Biochemist: What is the starting design, and how does it sit?

Structural biologist: It is a nanobody against a bacterial HicA family toxin, from a type II toxin-antitoxin system.

Target: MPWCESSPVARGKLRVLSGQEVCLILERHGFRRLRQRGSHIVMQGVSPAGKTTTVPVPNHKELRTGTLLSIIRQSGVPRSEFEERPRRVEYRGEVPLRR

Starting nanobody: QVQLVESGGGLVQAGGSLRLSCAASGLDISDYPLGWFRQAPGKEREFVAAINVVGNPEYADSVKGRFTISRDNSKNTQYLQMNSLKPEDTAVYYCAASRKFIGVKASSWDYWGQGTQVTVSS

Co-folded model of the target and the binder:
Amino acid sequence: MPWCESSPVARGKLRVLSGQEVCLILERHGFRRLRQRGSHIVMQGVSPAGKTTTVPVPNHKELRTGTLLSIIRQSGVPRSEFEERPRRVEYRGEVPLRR
Amino acid sequence: QVQLVESGGGLVQAGGSLRLSCAASGLDISDYPLGWFRQAPGKEREFVAAINVVGNPEYADSVKGRFTISRDNSKNTQYLQMNSLKPEDTAVYYCAASRKFIGVKASSWDYWGQGTQVTVSS
């Protein structure tokens, strides 16, 4: 199986993200900004075996869900990096722990 | 304090097999891509194999079909099964873990073991 294709199925809700925010996530995982082409930022990554992958990211204020899912699939970065994280708030039924 | 500790290296005849282990402490390997690199005398450290967080492996062309990387998250350990060994496989083998999902160069990997010698005699 290709390194950059994620395993399926995550359970969490995707965040509402801009193209710039997606690029920051990709950069944390080793992608670099290669160039900007019109409204797209071309992100480049290299797998451990040396295979090059490019992922175009629309430079929009808010990406559509289908576009974000396509970027996740192409990048191989786990979907969980793009999901809403529970805050460090722990509920014990009666009173939520603040955080 | 992250620590990776290799074991299972040694001297083996060409055509033989070895299994390397890399036990981790101070990090949960289930969250990390894992890998093996090797370094022969006078050469740069080179990529051997990697396995991502969901178990998908990649291999250097020189070891494809002979080496198998695996992970056992419940034991916090990764393995490298090396079959059909050749004298050219002689090197110090290092295990590694990375916070990044992309990156080929050794400098891209964040955590390293101390290395274990593998010597394949002809």
């Amino acid at each position: 199986m290709p390194w950059c294709e994620s395993s399926p199925v995550a359970r969490g809700k995707l965040r509402v993200l801009s193209g710039q925010e997606v690029c920051l996530i990709l950069e944390r995982h080793g992608f670099r900004r290669l160039r900007q082409r019109g409204s797209h930022i071309v992100m480049q990554g290299v797998s451990p075996a040396g295979k090059t992958t490019t992922v175009p990211v629309p430079n929009h204020k808010e990406l559509r869900t289908g576009t974000l899912l396509s970027i996740i699939r192409q990048s191989g970065v786990p979907r969980s990096e793009f999901e809403e994280r529970p805050r460090r708030v722990e509920y014990r039924g009666e009173v939520p722990l603040r955080r | 304090q992250v620590q990776l500790v290799e074991s299972g290296g040694g001297l083996v005849q060409a055509g033989g097999s070895l299994r390397l282990s890399c036990a981790a402490s101070g990090l949960d390997i289930s969250d990390y891509p894992l890998g093996w690199f090797r370094q022969a005398p006078g050469k740069e450290r080179e990529f051997v194999a990697a396995i991502n967080v969901v178990g998908n492996p990649e291999y250097a062309d020189s070891v494809k079909g002979r080496f198998t990387i695996s992970r056992d998250n419940s034991k916090n350990t990764q393995y490298l099964q090396m079959n059909s060994l050749k004298p050219e496989d002689t090197a110090v083998y290092y295990c590694a873990a990375s916070r990044k999902f992309i990156g080929v160069k050794a400098s891209s990997w964040d955590y390293w073991g101390q290395g274990t010698q593998v010597t394949v005699s002809s």

Every structure here, and every gain, loss or tie, is computed rather than measured. Numbering runs sequentially along each chain, without an antibody scheme.

The binder's CDR3 lies across the target's His29 to Phe31 and Gly45 to Pro48, making backbone hydrogen bonds to His29 and Val46. In CDR2, Glu58 hydrogen-bonds to target Ser47 and the Ala49 backbone. Binder Phe47, Ala50 and Trp109 gather around target Pro48, and several binder residues touch the target's Trp3.

Biochemist: Will Lys100Arg, Ile102Met and Gly103Ala let the binder engage the target more strongly?

Structural biologist: Yes, more strongly, by prediction, making this candidate the incumbent. In CDR3, Arg100 rests on target His29 as lysine did, while Ala103 loses glycine's backbone bond to target Val46. Met102 keeps isoleucine's contacts and adds target Trp3 and Ser47. Its longer, flexible chain may help, though no substitution is isolated.

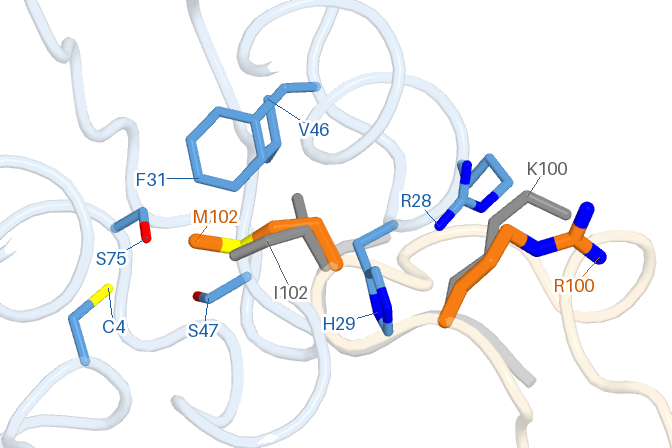
Ile102Met and Lys100Arg near target His29, Phe31, Val46 and Ser47, with old side chains gray, new ones orange and target residues blue. The close-ups each come from a single predicted structure, whose polar contacts are dashed; only those that persist from model to model count as bonds in the text.

Biochemist: How is binding affected by Asn52Arg, Pro57Asp, Tyr59Phe and Arg100Phe?

Structural biologist: Very negatively, in the model, which finds no reliable placement. Binder Asn52 hydrogen-bonds to the target's Trp3 backbone in the incumbent, and a long arginine may not fit there. Phenylalanine also removes the positive charge beside target His29.

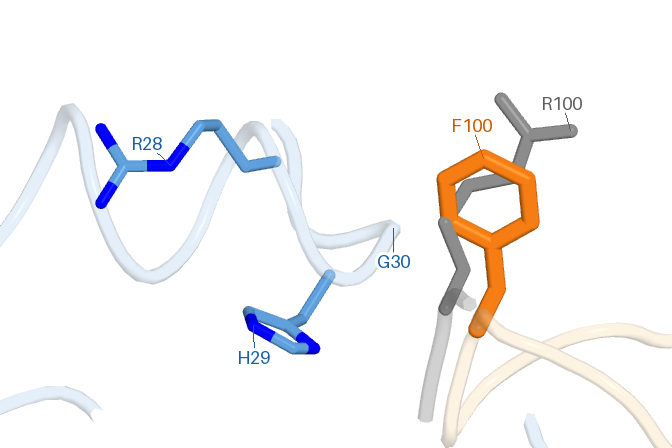
Arg100Phe beside target Arg28, His29 and Gly30.

Biochemist: How would you describe the impact of Glu58Leu, Arg100Lys and Phe101Ser?

Structural biologist: Strongly negative, most likely, with no dependable pose. Leucine cannot make Glu58's hydrogen bonds to target Ser47 and Ala49, and serine gives up the ring lying against target Trp3 and His29. Lysine merely restores the starting residue.

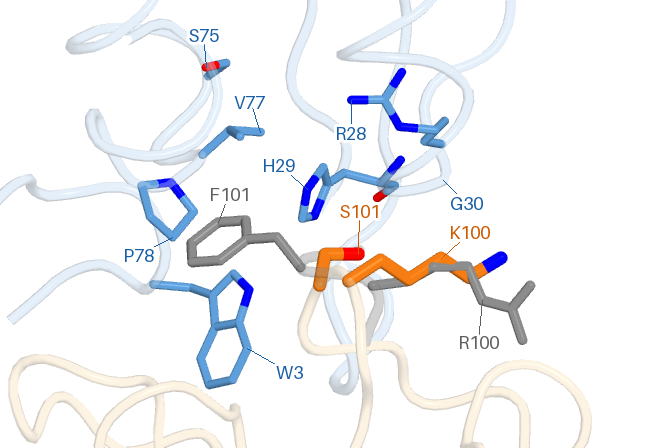
Phe101Ser and Arg100Lys, overlaid on the earlier pose, near target Trp3, His29 and Val77.

Biochemist: Is the Phe101Ala, Val104Pro version a better binder than the incumbent?

Structural biologist: Yes, it is predicted to be far better, and takes over. Ala101 keeps the backbone bonding to target His29 and touches Val77, while the binder largely lets go of target Trp3. Pro104 stays on target Val46, and Met102 now reaches target Thr53. A smaller side chain and a stiffening proline may seat CDR3 better, but the credit is shared.

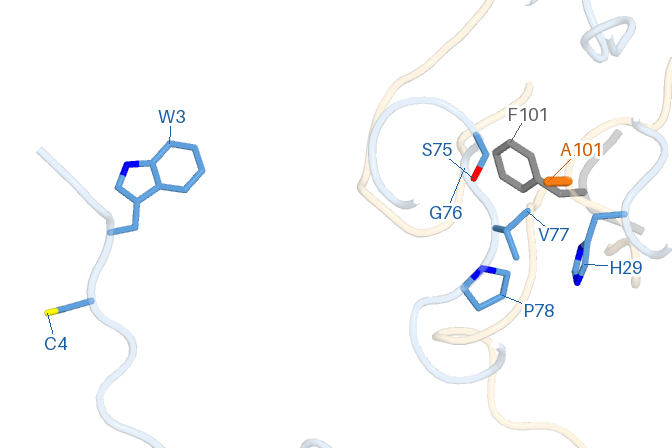
Phe101Ala among target Trp3, His29, Gly76 and Val77.

Biochemist: Is binding preserved with Asp28Ser, Asp31Met, Arg99His and Pro104Thr?

Structural biologist: No, predicted binding falls sharply, and the pose becomes uncertain. The CDR1 aspartates have little or no target contact, and Arg99 bonds to target His29 through its backbone. Losing proline's rigidity over target Val46 is one possible cause.

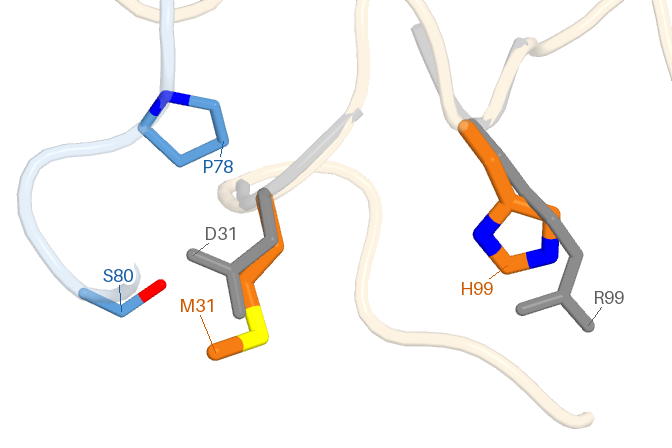
Asp31Met and Arg99His, overlaid on the earlier pose, with target Pro78 and Ser80.

Biochemist: Better, worse or tie for Asp31Phe, Glu58Tyr and Met102Phe?

Structural biologist: Much worse, as computed, without a credible pose. Tyrosine replaces the carboxylate that bonds to target Ser47 and Ala49. Phenylalanine puts a rigid ring where methionine fits between target Phe31, Val46 and Thr53. Either could be costly.

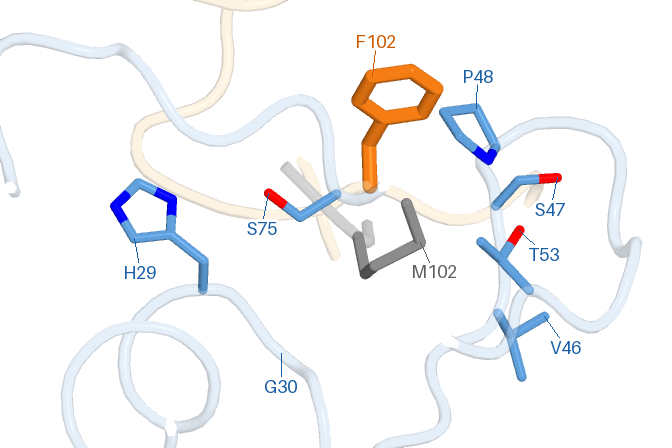
Met102Phe, overlaid on the earlier pose, near target His29, Val46 and Thr53.

Biochemist: Will Ala50Pro and Glu58Tyr strengthen engagement?

Structural biologist: No, the model expects much weaker engagement and cannot place the binder reliably. Glu58's carboxylate is again gone. Binder Ala50 sits against target Pro48, and proline, lacking a backbone NH, may distort that binder strand.

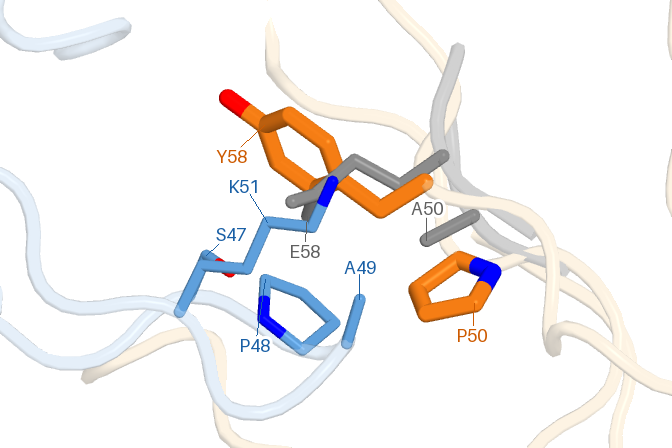
Glu58Tyr and Ala50Pro, overlaid on the earlier pose, by target Ser47, Pro48 and Ala49.

Biochemist: What do Tyr59Phe, Ala101Ser, Ala103Thr and Pro104Leu do to binding?

Structural biologist: They are predicted to harm it badly, and no clear pose emerges. Binder Tyr59 only grazes target Ala49. The rest enlarge CDR3 residues lying by target His29, Val46 and Pro48, perhaps crowding the loop.

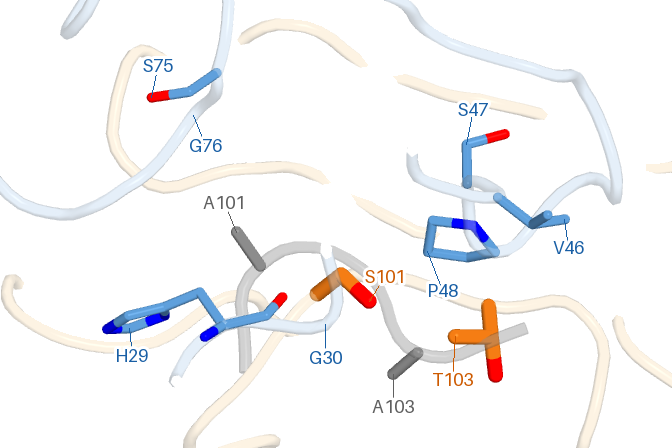
Ala101Ser and Ala103Thr, overlaid on the earlier pose, near target His29, Val46 and Pro48.

Biochemist: What is the impact of Glu58Ile, Arg100Leu, Ala103Val and Pro104Ser?

Structural biologist: Very negative, most likely, with the docking unresolved. Isoleucine cannot hydrogen-bond to target Ser47 through its side chain, and leucine replaces the arginine on target His29. CDR3 also gains a branched residue and loses its proline, so blame is hard to assign.

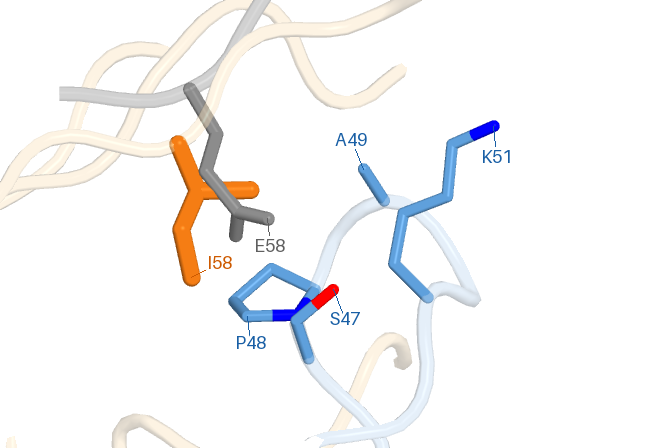
Glu58Ile beside target Ser47, Pro48, Ala49 and Lys51.

Biochemist: Does the candidate with Asp31Asn, Glu58Tyr, Tyr59Lys and Trp109Tyr beat the incumbent?

Structural biologist: No, it is modelled as a far poorer binder, with no trustworthy pose. Besides losing Glu58's carboxylate, it shrinks the binder ring resting on target Pro48. The other positions only brush the target.

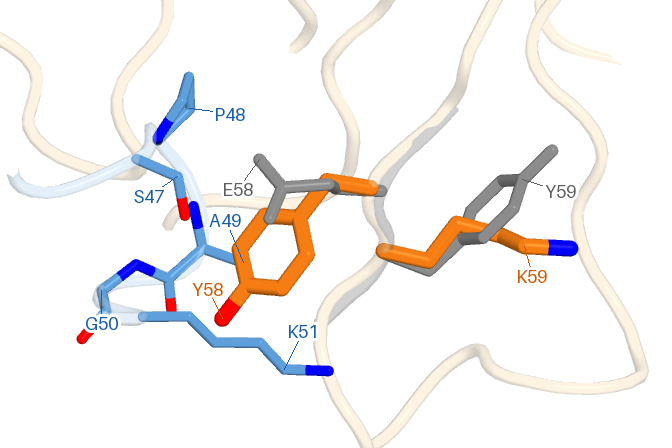
Glu58Tyr and Tyr59Lys, overlaid on the earlier pose, near target Ser47, Ala49 and Lys51.

Biochemist: Does binding survive Met102Phe and Pro104Ala?

Structural biologist: It is greatly reduced in the prediction. Phe102 touches the same target residues as methionine, and Ala104 still meets target Val46, but binder Ala101 loses its backbone-to-backbone bond with target His29. A bulkier ring or a looser loop may disturb that pairing.

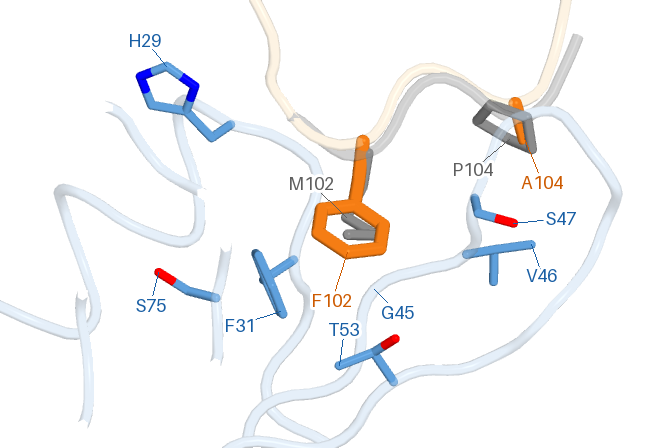
Met102Phe and Pro104Ala near target His29, Phe31, Val46 and Thr53.

Biochemist: How would you tag Val53Ile, Ala103Met and Pro104Val?

Structural biologist: Far worse, by computation. Binder Ile53 stays on target Pro78, Val104 stays on target Val46, and Met103 even gains a backbone bond to Val46 and packing against target Pro48. The contacts do not explain the drop.

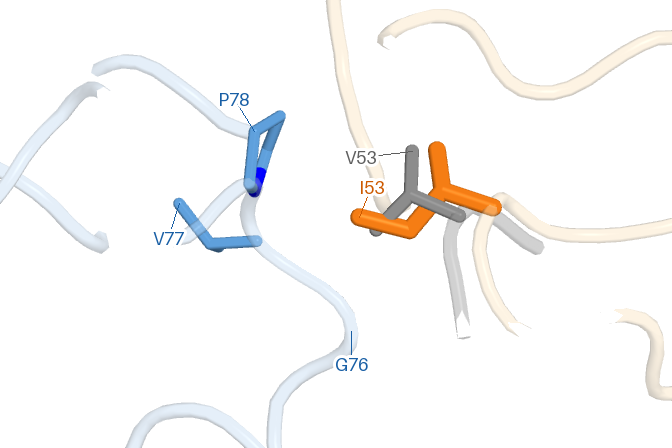
Val53Ile beside target Gly76, Val77 and Pro78.

Biochemist: Will Ala50Ser, Val53Ile, Tyr59Phe and Arg100Asn tighten the binder's hold?

Structural biologist: No, the predicted hold is much weaker. Each new residue keeps its predecessor's contacts, yet binder Glu58 loses its bond to the target's Ala49 backbone, and Ala101 its backbone pairing with target His29. Modest changes may be unsettling neighbouring hydrogen bonds.

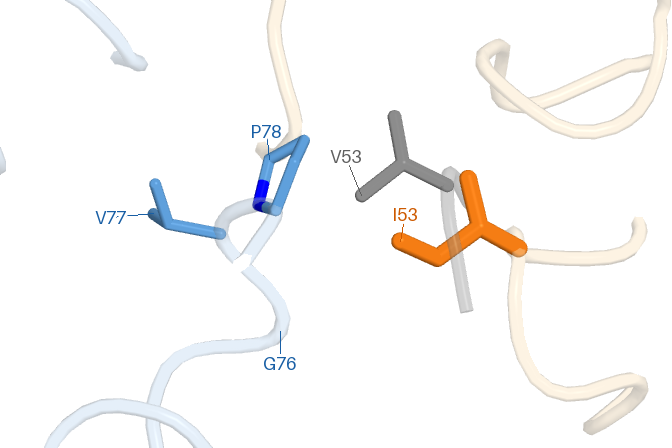
Val53Ile with target Gly76, Val77 and Pro78.

Biochemist: How does binding respond to Asp28Arg, Glu58Asp, Arg99Val and Ala101Trp?

Structural biologist: Very negatively, the model says. Binder Arg28 makes no steady contact, while Asp58 and Val99 preserve the old hydrogen bonds. Trp101, however, abandons target His29 and Val77 for Pro48, and Met102 loses target Ser47. I suspect the indole cannot occupy alanine's place in this arrangement.

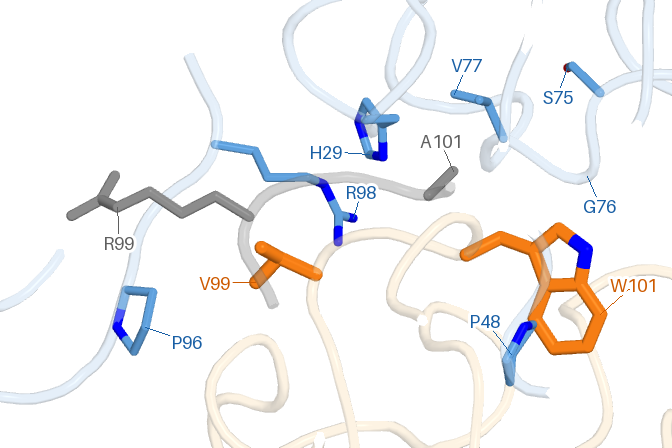
Ala101Trp and Arg99Val with target His29, Pro48 and Val77.

Biochemist: How would you describe the effect of Asp31Thr, Val53Ser, Arg100Ile and Ala103Thr?

Structural biologist: Strongly negative, most likely, and no pose is convincing. Serine removes the binder's hydrophobic contact with target Pro78, while branched side chains replace the arginine on target His29 and the alanine near target Val46. Any could contribute.

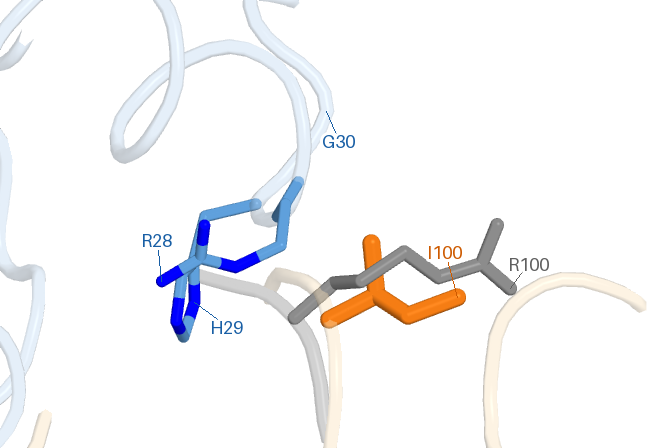
Arg100Ile, overlaid on the earlier pose, beside target Arg28, His29 and Gly30.

Biochemist: Is the version with Tyr32Asn, Pro33Leu, Ala106Ile and Ser108Asp the better binder?

Structural biologist: Yes, it is predicted to be better, and becomes the incumbent. In CDR1, Leu33 reaches target Pro48, where proline had no steady contact, and Asp31 now lies against target Pro78. The other substituted positions stay off the target. Leucine's hydrophobic packing is a plausible cause, though indirect effects remain possible.

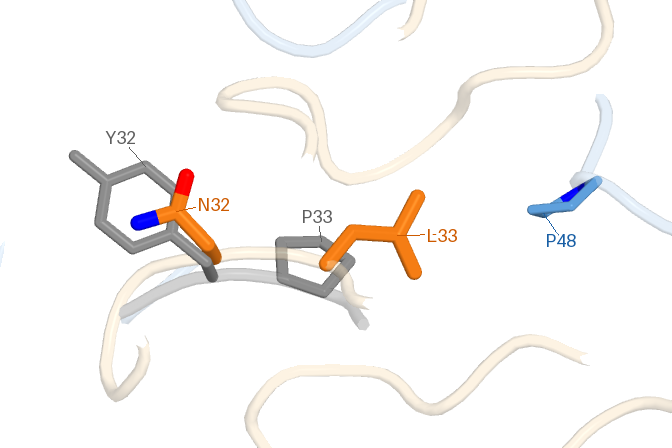
Pro33Leu and Tyr32Asn with target Pro48.

Biochemist: Is binding retained with Asp31Phe, Ala50Phe, Ala101Thr and Met102Val?

Structural biologist: No, computed binding drops steeply and the pose moves. Binder Phe31 loses aspartate's hydrogen bond to target Ser80, and the shorter Val102 no longer reaches target Ser47 or Thr53. Binder Phe50 adds contact with target Ser47, and Thr101 a hydrogen bond to target His29, apparently without compensating.

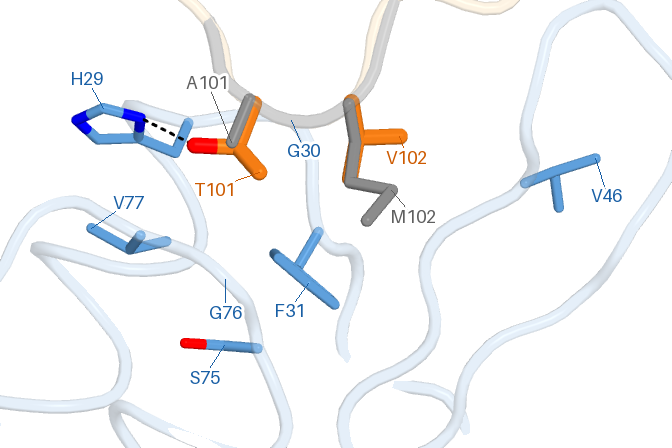
Met102Val and Ala101Thr near target His29, Phe31 and Val46, with the old binder overlaid on the new pose.

Biochemist: Better, worse or tie for Leu33Phe, Tyr59Arg and Pro104Glu?

Structural biologist: Worse, by prediction. Binder Phe33 leaves target Pro48 for Trp3 and Pro78, and the pose shifts. Binder Asp31 loses target Pro78 and Ser80, and Met102 loses target Thr53. Arg59 remains peripheral, while Glu104 puts a charge against the target's hydrophobic Val46, which may be unfavorable.

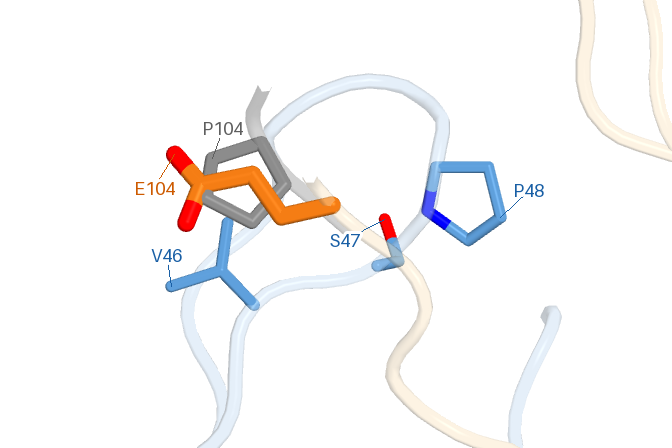
Pro104Glu beside target Val46, Ser47 and Pro48.

Biochemist: Which design comes out best overall?

Structural biologist: The one carrying Tyr32Asn, Pro33Leu, Lys100Arg, Phe101Ala, Ile102Met, Gly103Ala, Val104Pro, Ala106Ile and Ser108Asp. It is predicted to bind far better than the start, with a confidently modelled interface.

Final nanobody: QVQLVESGGGLVQAGGSLRLSCAASGLDISDNLLGWFRQAPGKEREFVAAINVVGNPEYADSVKGRFTISRDNSKNTQYLQMNSLKPEDTAVYYCAASRRAMAPKISDWDYWGQGTQVTVSS

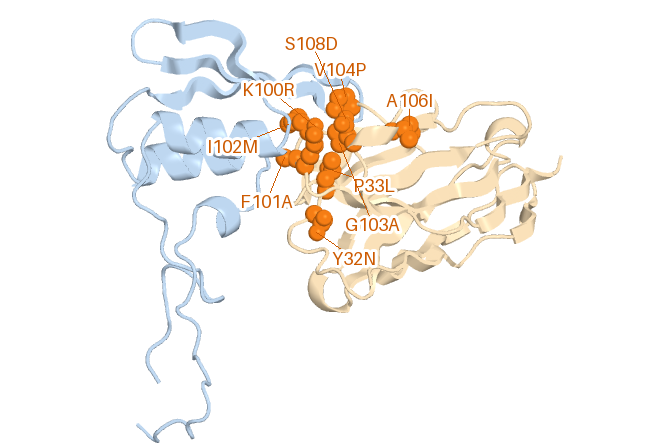
The final complex, target pale blue and binder pale orange, with side chains that differ from the start as orange spheres.

Biochemist: What does this target want from a binder?

Structural biologist: The predictions favor a CDR3 whose backbone bonds to target His29 through positions 99, 101 and 102, with arginine at 100 resting on that histidine. They prefer alanine at 101 and 103, a long, flexible methionine at 102 spanning target Phe31, Val46 and Thr53, and proline at 104 over Val46.

Around target Pro48, they favor hydrophobic packing from binder Leu33, Phe47, Ala50 and Trp109. Binder Glu58 supplies a carboxylate for target Ser47, Val53 covers target Pro78, and Asp31 hydrogen-bonds to target Ser80. Contact with target Trp3 appears dispensable.

They discourage removing the carboxylate at 58, enlarging the alanines at 101 and 103, or replacing Met102 or Pro104. Since substitutions always come in groups, these preferences are inferences, and extra contacts alone do not guarantee better predicted binding.